# Fitting an antibody Fv to a helical face of an exonuclease subunit

A lone tyrosine marks one end of this site on the Exodeoxyribonuclease 7 small subunit from Sutterella. Beyond it, the helical surface runs through a small hydrophobic patch into a stretch crowded with arginines and glutamates.

Target: MTEAVQKPARPPEELSFEEALAELEALTSQMASGTVTLEESVKGYERGAKLLLRCRSELARAREAIERIRAENPGAAEGDSPF

Starting Fv: VH: QVQLVQSGAEVKKPGSSVKVSCKASGGFEAGAVIGWVRQAPGQGLEWVGSVRAYSGETNYARKFQGRVTITADKSSNIAYMELTSLRFEDTAVYYCARKTLYYDEETDMYGEYFLDVWGQGTTVTVSS VL: QSALTQPPSASGSPGQSVTISCTGTYNDFFFIDKVSWYQQHAGKVPKLMIFELNKRPSGVPDRFSGSKSGNTASLTVSGLQAEDEADYYCSSEDLISEIIVFGGGTKLTVL

Folding the sequences together gives this model.
Amino acid sequence: MTEAVQKPARPPEELSFEEALAELEALTSQMASGTVTLEESVKGYERGAKLLLRCRSELARAREAIERIRAENPGAAEGDSPF
Amino acid sequence: QVQLVQSGAEVKKPGSSVKVSCKASGGFEAGAVIGWVRQAPGQGLEWVGSVRAYSGETNYARKFQGRVTITADKSSNIAYMELTSLRFEDTAVYYCARKTLYYDEETDMYGEYFLDVWGQGTTVTVSS
Amino acid sequence: QSALTQPPSASGSPGQSVTISCTGTYNDFFFIDKVSWYQQHAGKVPKLMIFELNKRPSGVPDRFSGSKSGNTASLTVSGLQAEDEADYYCSSEDLISEIIVFGGGTKLTVL
């Protein structure tokens, strides 16, 4: 527990979707275990919120890219996008 | 200069359907999302749903699932909201609005959607 | 789906500050620091006043500001003017469904 607090953490906005999701999953598991202090719980919730926003941002980025391709290829069947 | 211009007022009987149009001046941009919000007399704002103009993907509030169909016609730049099996409580002003996704250039992150451009509203009255 | 709770009314005298609250569930605001505010004059269409918690669209005066504390977002209108008399709605996007949820609205009266 305390060793995770000692390591420098990358800002969530620098993480890939997969990195942010993996850390978010690990963090929620750690907090659900009941082995963290109150201070660690508060800091975990704060970082978890930022990781969640990063995950959402990356999903939005992917969706915006898909929408652009569909706008450039009118008439493609839904679910049959060039990706 | 983006404007949303809606079709005129409608008077409908219970059990019928209404289809409201919303034309985007200047057309739909790539990634455009058109949302629908209603407001019953003396009441607050209520989300109905949205459509992504190019993919046709929709998102409906649970209250309207099964009764609402929201579509967009890219060739005419018109979005539509159709509400079926009308009831007296469906009497409201129906607004279309552009659902815009915030992008923060400094952090290269997307934020929340917000409704920055609104149509003038279409009054739908359900009476016998 | 979470409801956003607003007081039904608020009031102030010209030149004063008024704060309108918008309270969600703990999950609505604790993890997501994003709220929008809309102004609606009687008989008019809603107008976006605040987005992303505290950002103003072009043309909205800086006497309108937004903030959050815990699960409560607040719209503060400073230097209150007669034209500020309107209904005010908060909103947020539901994290999972991505639908927009509105508060019940607050009628602001300028005395």

Every structure and outcome here is computed, with no assay behind it. Numbering is sequential along each chain, and residues given without a heavy-chain or light-chain label are the target's. Each step modifies the best design so far, the incumbent.

## Step 1

Heavy-chain G31->Q/Y103->T changes a CDR-H1 glycine that grazes E67 and a CDR-H3 tyrosine that grazes R61. The pair is predicted to destabilize the complex severely. No reliable pose emerges, and such faint original contacts do not explain the loss.

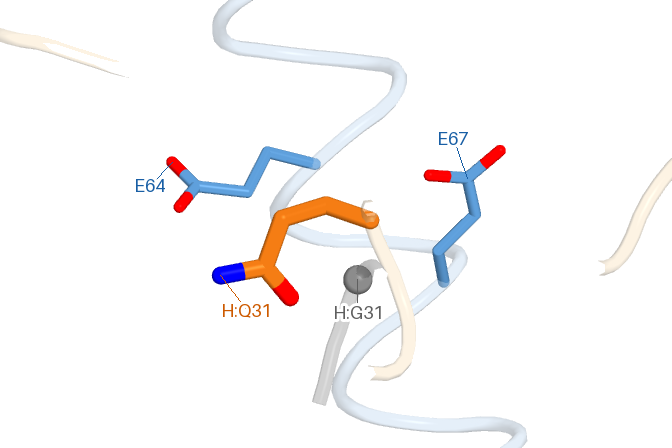
Heavy-chain G31->Q near target E64 and E67, with the old side chain gray, the new one orange and target residues blue. In every panel, a dashed line is a polar contact in that particular model; only those that persist from model to model count as bonds in the text.

## Step 2

Heavy-chain Y110->R comes with light-chain E93->L. The tyrosine lies against S57, A60, R61 and E64, with a backbone hydrogen bond to S57, while the glutamate forms a salt bridge with R56. Predicted affinity decreases sharply, leaving no dependable pose. Adding a cation and removing an anion probably suits this arginine-rich surface poorly.

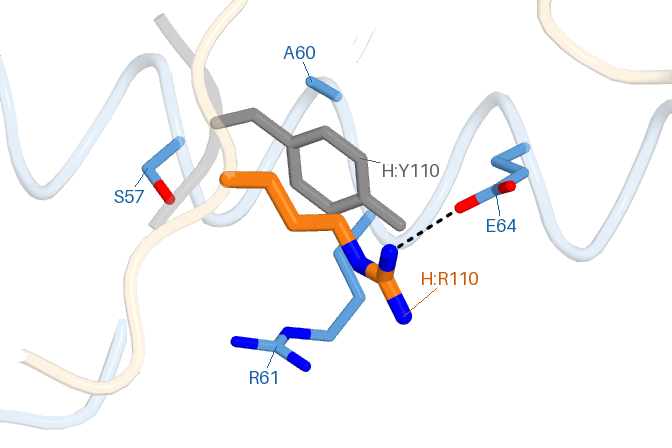
Heavy-chain Y110->R with target S57, A60, R61 and E64.

## Step 3

In heavy-chain G31->K/S55->N/E57->K/L101->K, the old glycine brushes E67, the serine brushes E67 and R70, the glutamate has no consistent partner, and the leucine rests on E64. This set is expected to hurt badly. The Fv cannot be placed reliably, perhaps because the added lysines repel the target's arginines.

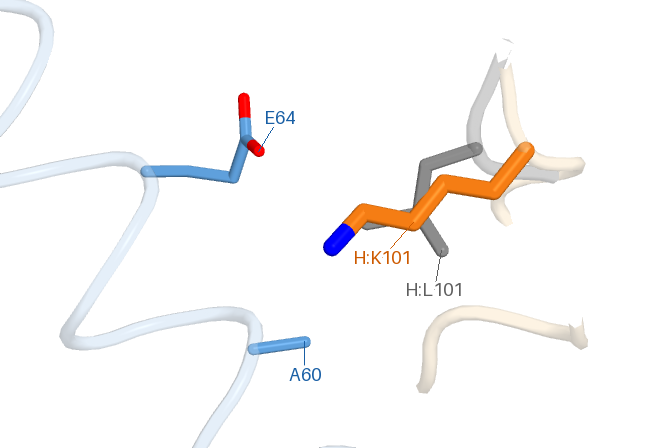
Heavy-chain L101->K, laid onto the incumbent's pose, with target A60 and E64.

## Step 4

Heavy-chain Y103->E/Y110->E replaces the tyrosine grazing R61 and the one covering S57, A60, R61 and E64. It is predicted to impair binding greatly, and no trustworthy pose remains. Negative charge near an arginine apparently cannot make up for the lost aromatic surface.

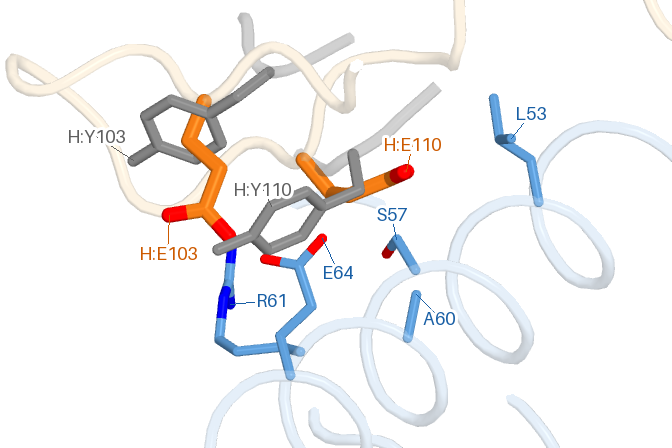
Heavy-chain Y103->E/Y110->E with target L53, S57, A60, R61 and E64.

## Step 5

Heavy-chain L101->Q alters the leucine on E64, and light-chain I32->L/I99->K alters two residues without lasting contacts. Predicted affinity is about unchanged, so the incumbent stays. The glutamine skims R56 and A60, the other two remain unengaged, and light-chain F31 leaves A49. The leucine's packing looks dispensable.

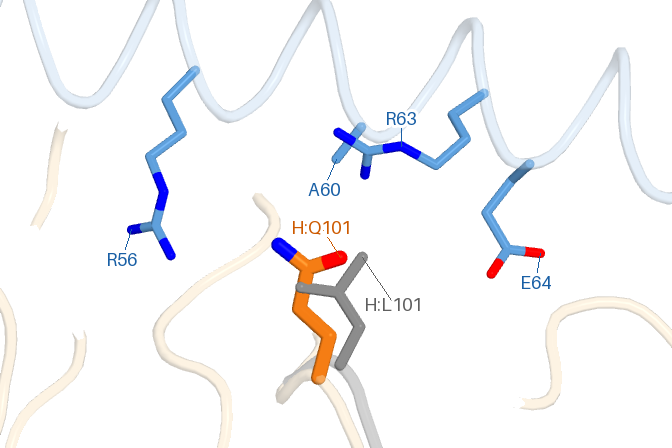
Heavy-chain L101->Q with target R56, A60, R63 and E64.

## Step 6

Heavy-chain R52->G/Y103->R/Y110->E joins light-chain F31->I. The old arginine lies against R63 despite their like charges, both tyrosines reach R61 as before, and the phenylalanine covers Y45, A49 and L52. The combination is predicted to destabilize the complex. The pose is uncertain, but losing rings from two parts of the interface is a plausible cause.

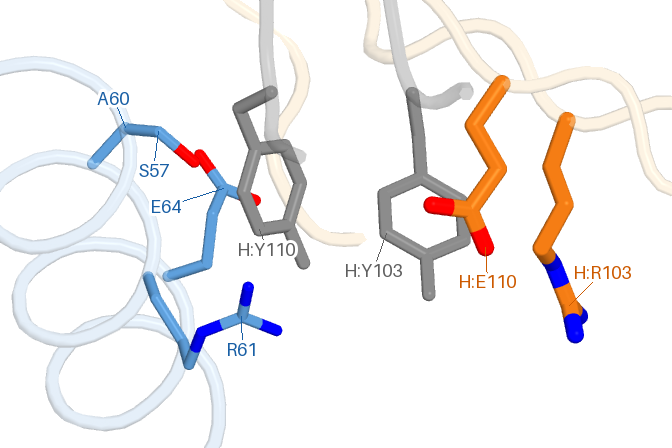
Heavy-chain Y103->R/Y110->E, laid onto the incumbent's pose, with target S57, A60, R61 and E64.

## Step 7

Heavy-chain T100->S/L101->R and light-chain F30->I replace an unengaged threonine, the leucine on E64 and a phenylalanine on Y45. Predicted affinity decreases, with no clear pose. Since glutamine is tolerated in the leucine's place, arginine's charge or bulk is a suspect, though the other replacements may contribute.

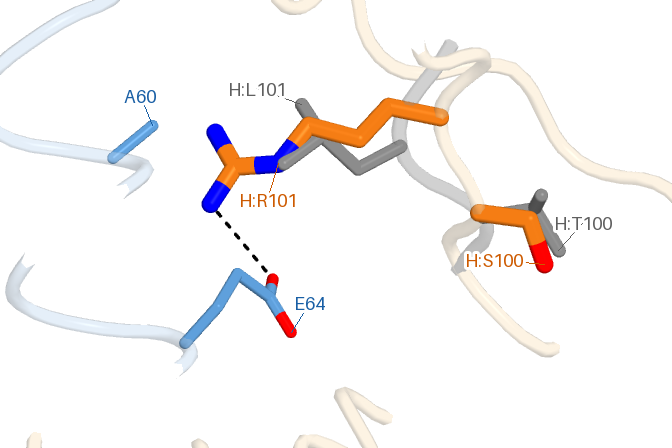
Heavy-chain T100->S/L101->R with target A60 and E64.

## Step 8

Heavy-chain G31->P/T107->H accompanies light-chain L95->F. The glycine grazes E67, the threonine has no regular partner, and the CDR-L3 leucine sits against L52 and R56. Together they are predicted to improve binding, and all three carry forward.

The proline meets E64, E67 and R68, the histidine brushes E13, and the phenylalanine keeps the leucine's partners. Heavy-chain A53 and Y54 gain backbone hydrogen bonds to E67, while light-chain F30 leaves Y45. Proline may stiffen CDR-H1 and the larger phenylalanine may fit more snugly, but neither effect is isolated.

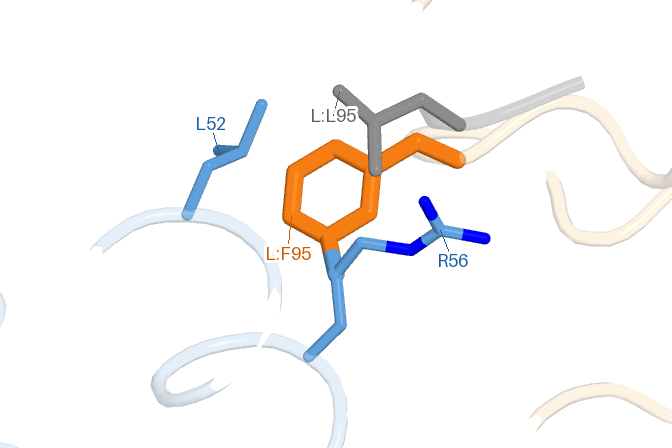
Light-chain L95->F with target L52 and R56.

## Step 9

Heavy-chain G111->L and light-chain F31->W enlarge two residues that lack persistent contacts in this incumbent. The pair is expected to hurt considerably. Neither new residue engages the target. Salt bridges form from heavy-chain D108 to R54 and from light-chain E98 to R56, but E67 loses its proline packing and both backbone hydrogen bonds. The added bulk may shift the Fv.

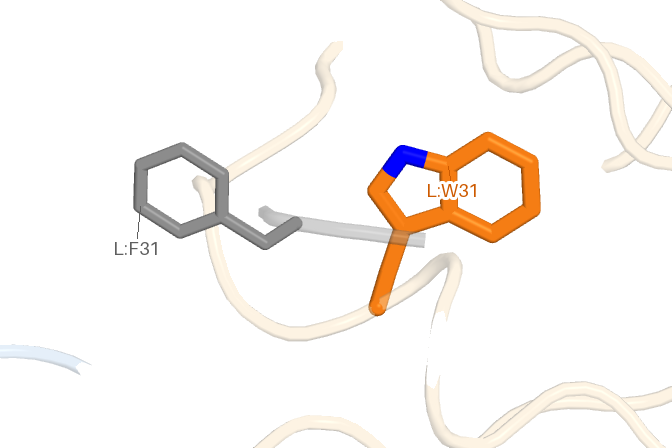
Light-chain F31->W, with the old binder laid onto the new pose and no target residue close enough to draw.

## Step 10

Heavy-chain Y103->F/E112->G takes the hydroxyl off the tyrosine grazing R61 and removes a glutamate that lies against R56 in a salt bridge. Predicted affinity increases, making this the incumbent.

The phenylalanine still grazes R61, and the glycine has no stable contact. Heavy-chain R52 gains a salt bridge to E67 as heavy-chain A53 and Y54 release it, and light-chain F95 gains a backbone hydrogen bond to R56. Glycine may let CDR-H3 settle differently, repaying the lost salt bridge.

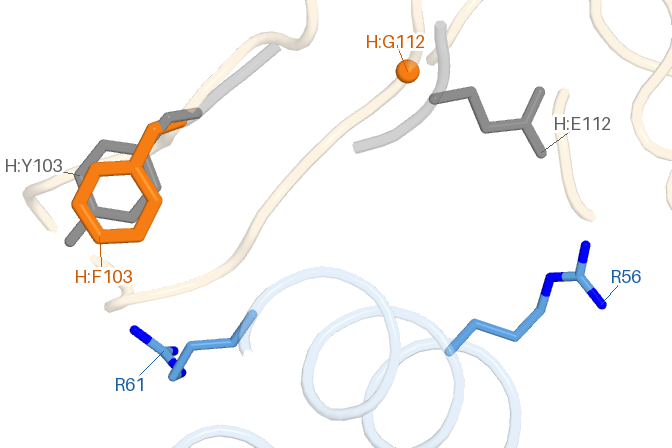
Heavy-chain Y103->F/E112->G with target R56 and R61.

## Step 11

Heavy-chain Y110->L is combined with light-chain F31->M/E98->D. The tyrosine holds its usual patch, the phenylalanine now leans on R56, and the glutamate bridges R56 and R63. The set is predicted to destabilize the complex strongly, and no convincing pose survives. Leucine may cover too little helix, and aspartate may be too short to reach both arginines.

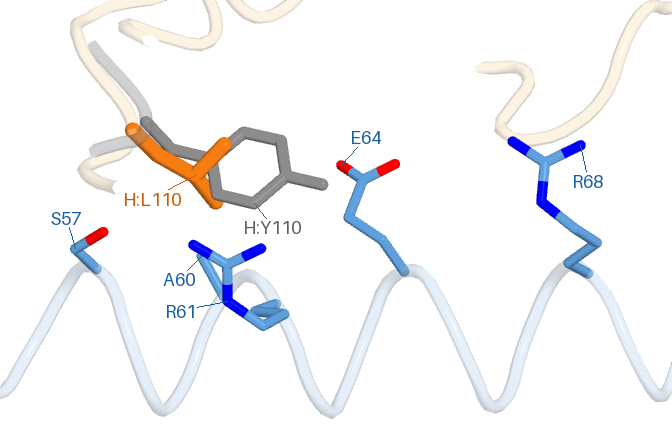
Heavy-chain Y110->L with target S57, A60, R61, E64 and R68.

## Step 12

Heavy-chain R52->H/S55->R and light-chain F31->W replace the arginine contacting R63 and E67, the serine skimming E67 and R70, and the phenylalanine on R56. Predicted affinity decreases steeply. The histidine hydrogen-bonds to E67, the new arginine only brushes R63, E67 and R70, and the tryptophan finds no steady partner. Heavy-chain P31 also leaves E64 and E67, which probably compounds the loss of the salt bridge to E67.

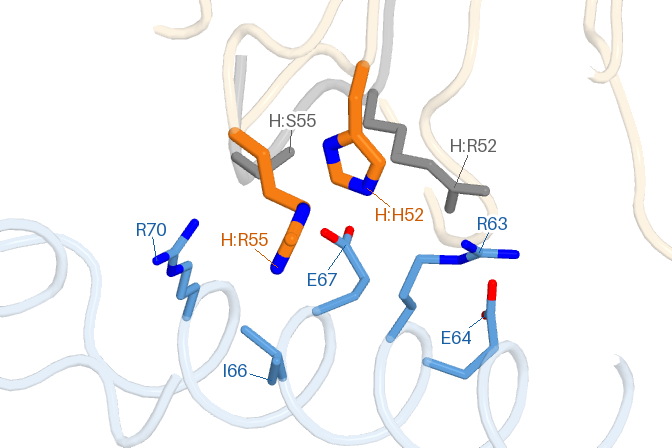
Heavy-chain R52->H/S55->R with target R63, E64, I66, E67 and R70.

## Step 13

Light-chain F29->M/F30->L exchanges one ring grazing Y45 and another resting on A49 and L52. Binding is predicted to stay much the same, and the incumbent is kept. The methionine has no lasting contact, while the leucine retains A49. This edge seems to accept a smaller hydrophobic group.

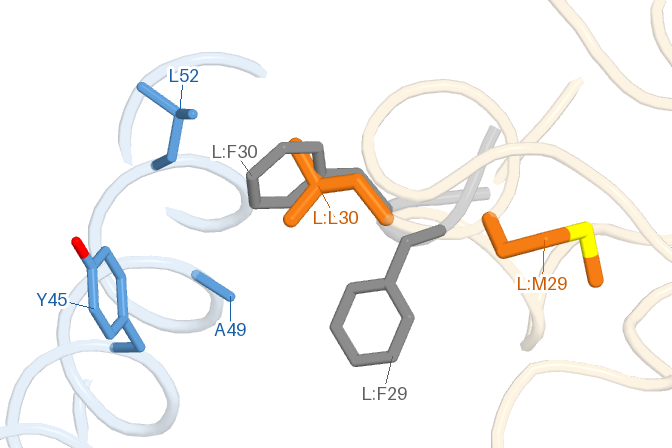
Light-chain F29->M/F30->L with target Y45, A49 and L52.

## Step 14

Heavy-chain D108->N/Y113->G comes with light-chain Y26->E. The aspartate has a salt bridge to R61 and backbone hydrogen bonds to R54 and R61; the tyrosines skim E64 and Y45, respectively. These replacements are predicted to impair binding severely.

The asparagine keeps the backbone bonds but offers R61 a neutral hydrogen bond in place of the salt bridge. Neither other new residue engages, although heavy-chain Y54 gains R70. Lost charge pairing may be responsible, as may lost loop support from the tyrosines.

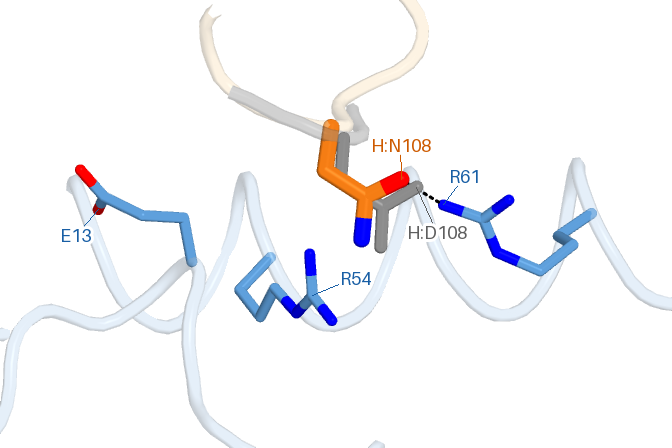
Heavy-chain D108->N with target E13, R54 and R61.

## Step 15

Heavy-chain Y54->L/L101->S/Y110->F changes the residues lying on A71, on E64 and across the patch around R61, while light-chain Y26->S changes one grazing Y45. The set is expected to hurt greatly, and the pose becomes unreliable. The hydroxyl of heavy-chain Y110 might matter, but four simultaneous replacements cannot establish that.

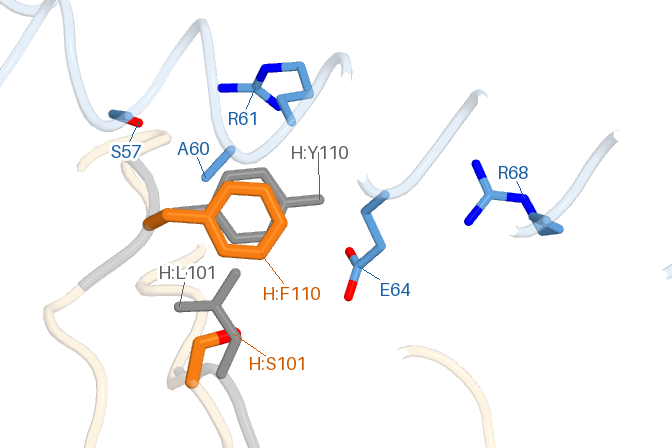
Heavy-chain L101->S/Y110->F with target S57, A60, R61, E64 and R68.

## Step 16

Heavy-chain L101->Q/G111->L joins light-chain F31->W/K34->F. The old leucine rests on E64, the glycine is unengaged, the phenylalanine lies on R56, and the lysine brushes L53. The combination is predicted to stabilize the complex and becomes the incumbent.

The new leucine meets L53 and makes a backbone hydrogen bond to R56, and light-chain F34 lies against R56. The glutamine skims R56 and A60, and the tryptophan has no regular partner. Heavy-chain Y54 gains E67 and R70, light-chain F95 gains L53, and heavy-chain P31 and R52 stop packing against E67.

The pair from step 9 thus fares differently in new company. Trading a lysine for a ring near R56 may help, as may room left by heavy-chain E112->G, but no variant separates these explanations.

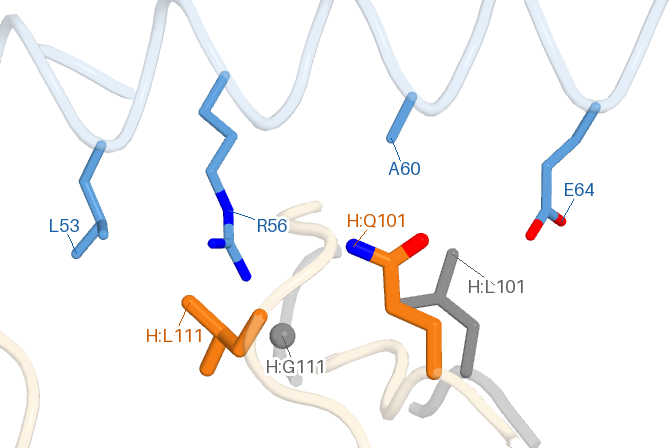
Heavy-chain L101->Q/G111->L with target L53, R56, A60 and E64.

## What the predictions favor

The best design is that of step 16, predicted to bind far better than the start, with moderate confidence in its modelled interface. It carries heavy-chain G31->P/L101->Q/Y103->F/T107->H/G111->L/E112->G and light-chain F31->W/K34->F/L95->F.

Final Fv: VH: QVQLVQSGAEVKKPGSSVKVSCKASGGFEAPAVIGWVRQAPGQGLEWVGSVRAYSGETNYARKFQGRVTITADKSSNIAYMELTSLRFEDTAVYYCARKTQYFDEEHDMYLGYFLDVWGQGTTVTVSS VL: QSALTQPPSASGSPGQSVTISCTGTYNDFFWIDFVSWYQQHAGKVPKLMIFELNKRPSGVPDRFSGSKSGNTASLTVSGLQAEDEADYYCSSEDFISEIIVFGGGTKLTVL

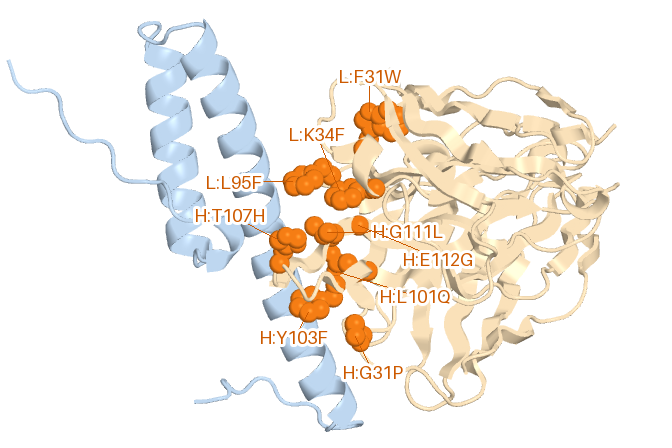
The final complex, with the target pale blue, the binder pale orange and side chains that differ from the start as orange spheres.

At the center, the predictions favor heavy-chain Y110 spread over S57, A60, R61 and E64. Every variant replacing it loses a reliable pose, although it is never changed alone. They also favor acids facing the target's arginines: heavy-chain D108 for R61, light-chain E93 for R56 and light-chain E98 for R63.

Around L52, L53 and R56, the preference is for hydrophobic side chains, supplied by heavy-chain M109 and L111 and light-chain F34 and F95. The edge near Y45 appears more forgiving. At the other end, heavy-chain P31 sits on E64, heavy-chain R52 pairs with E67, and the ring of heavy-chain Y54 covers E67, R70 and A71.

The predictions argue against adding lysine or arginine near the target's own arginines, and against neutralizing or shortening those three acids. Extra bulk depends on its neighbors, so it is best judged together with the surrounding loop residues.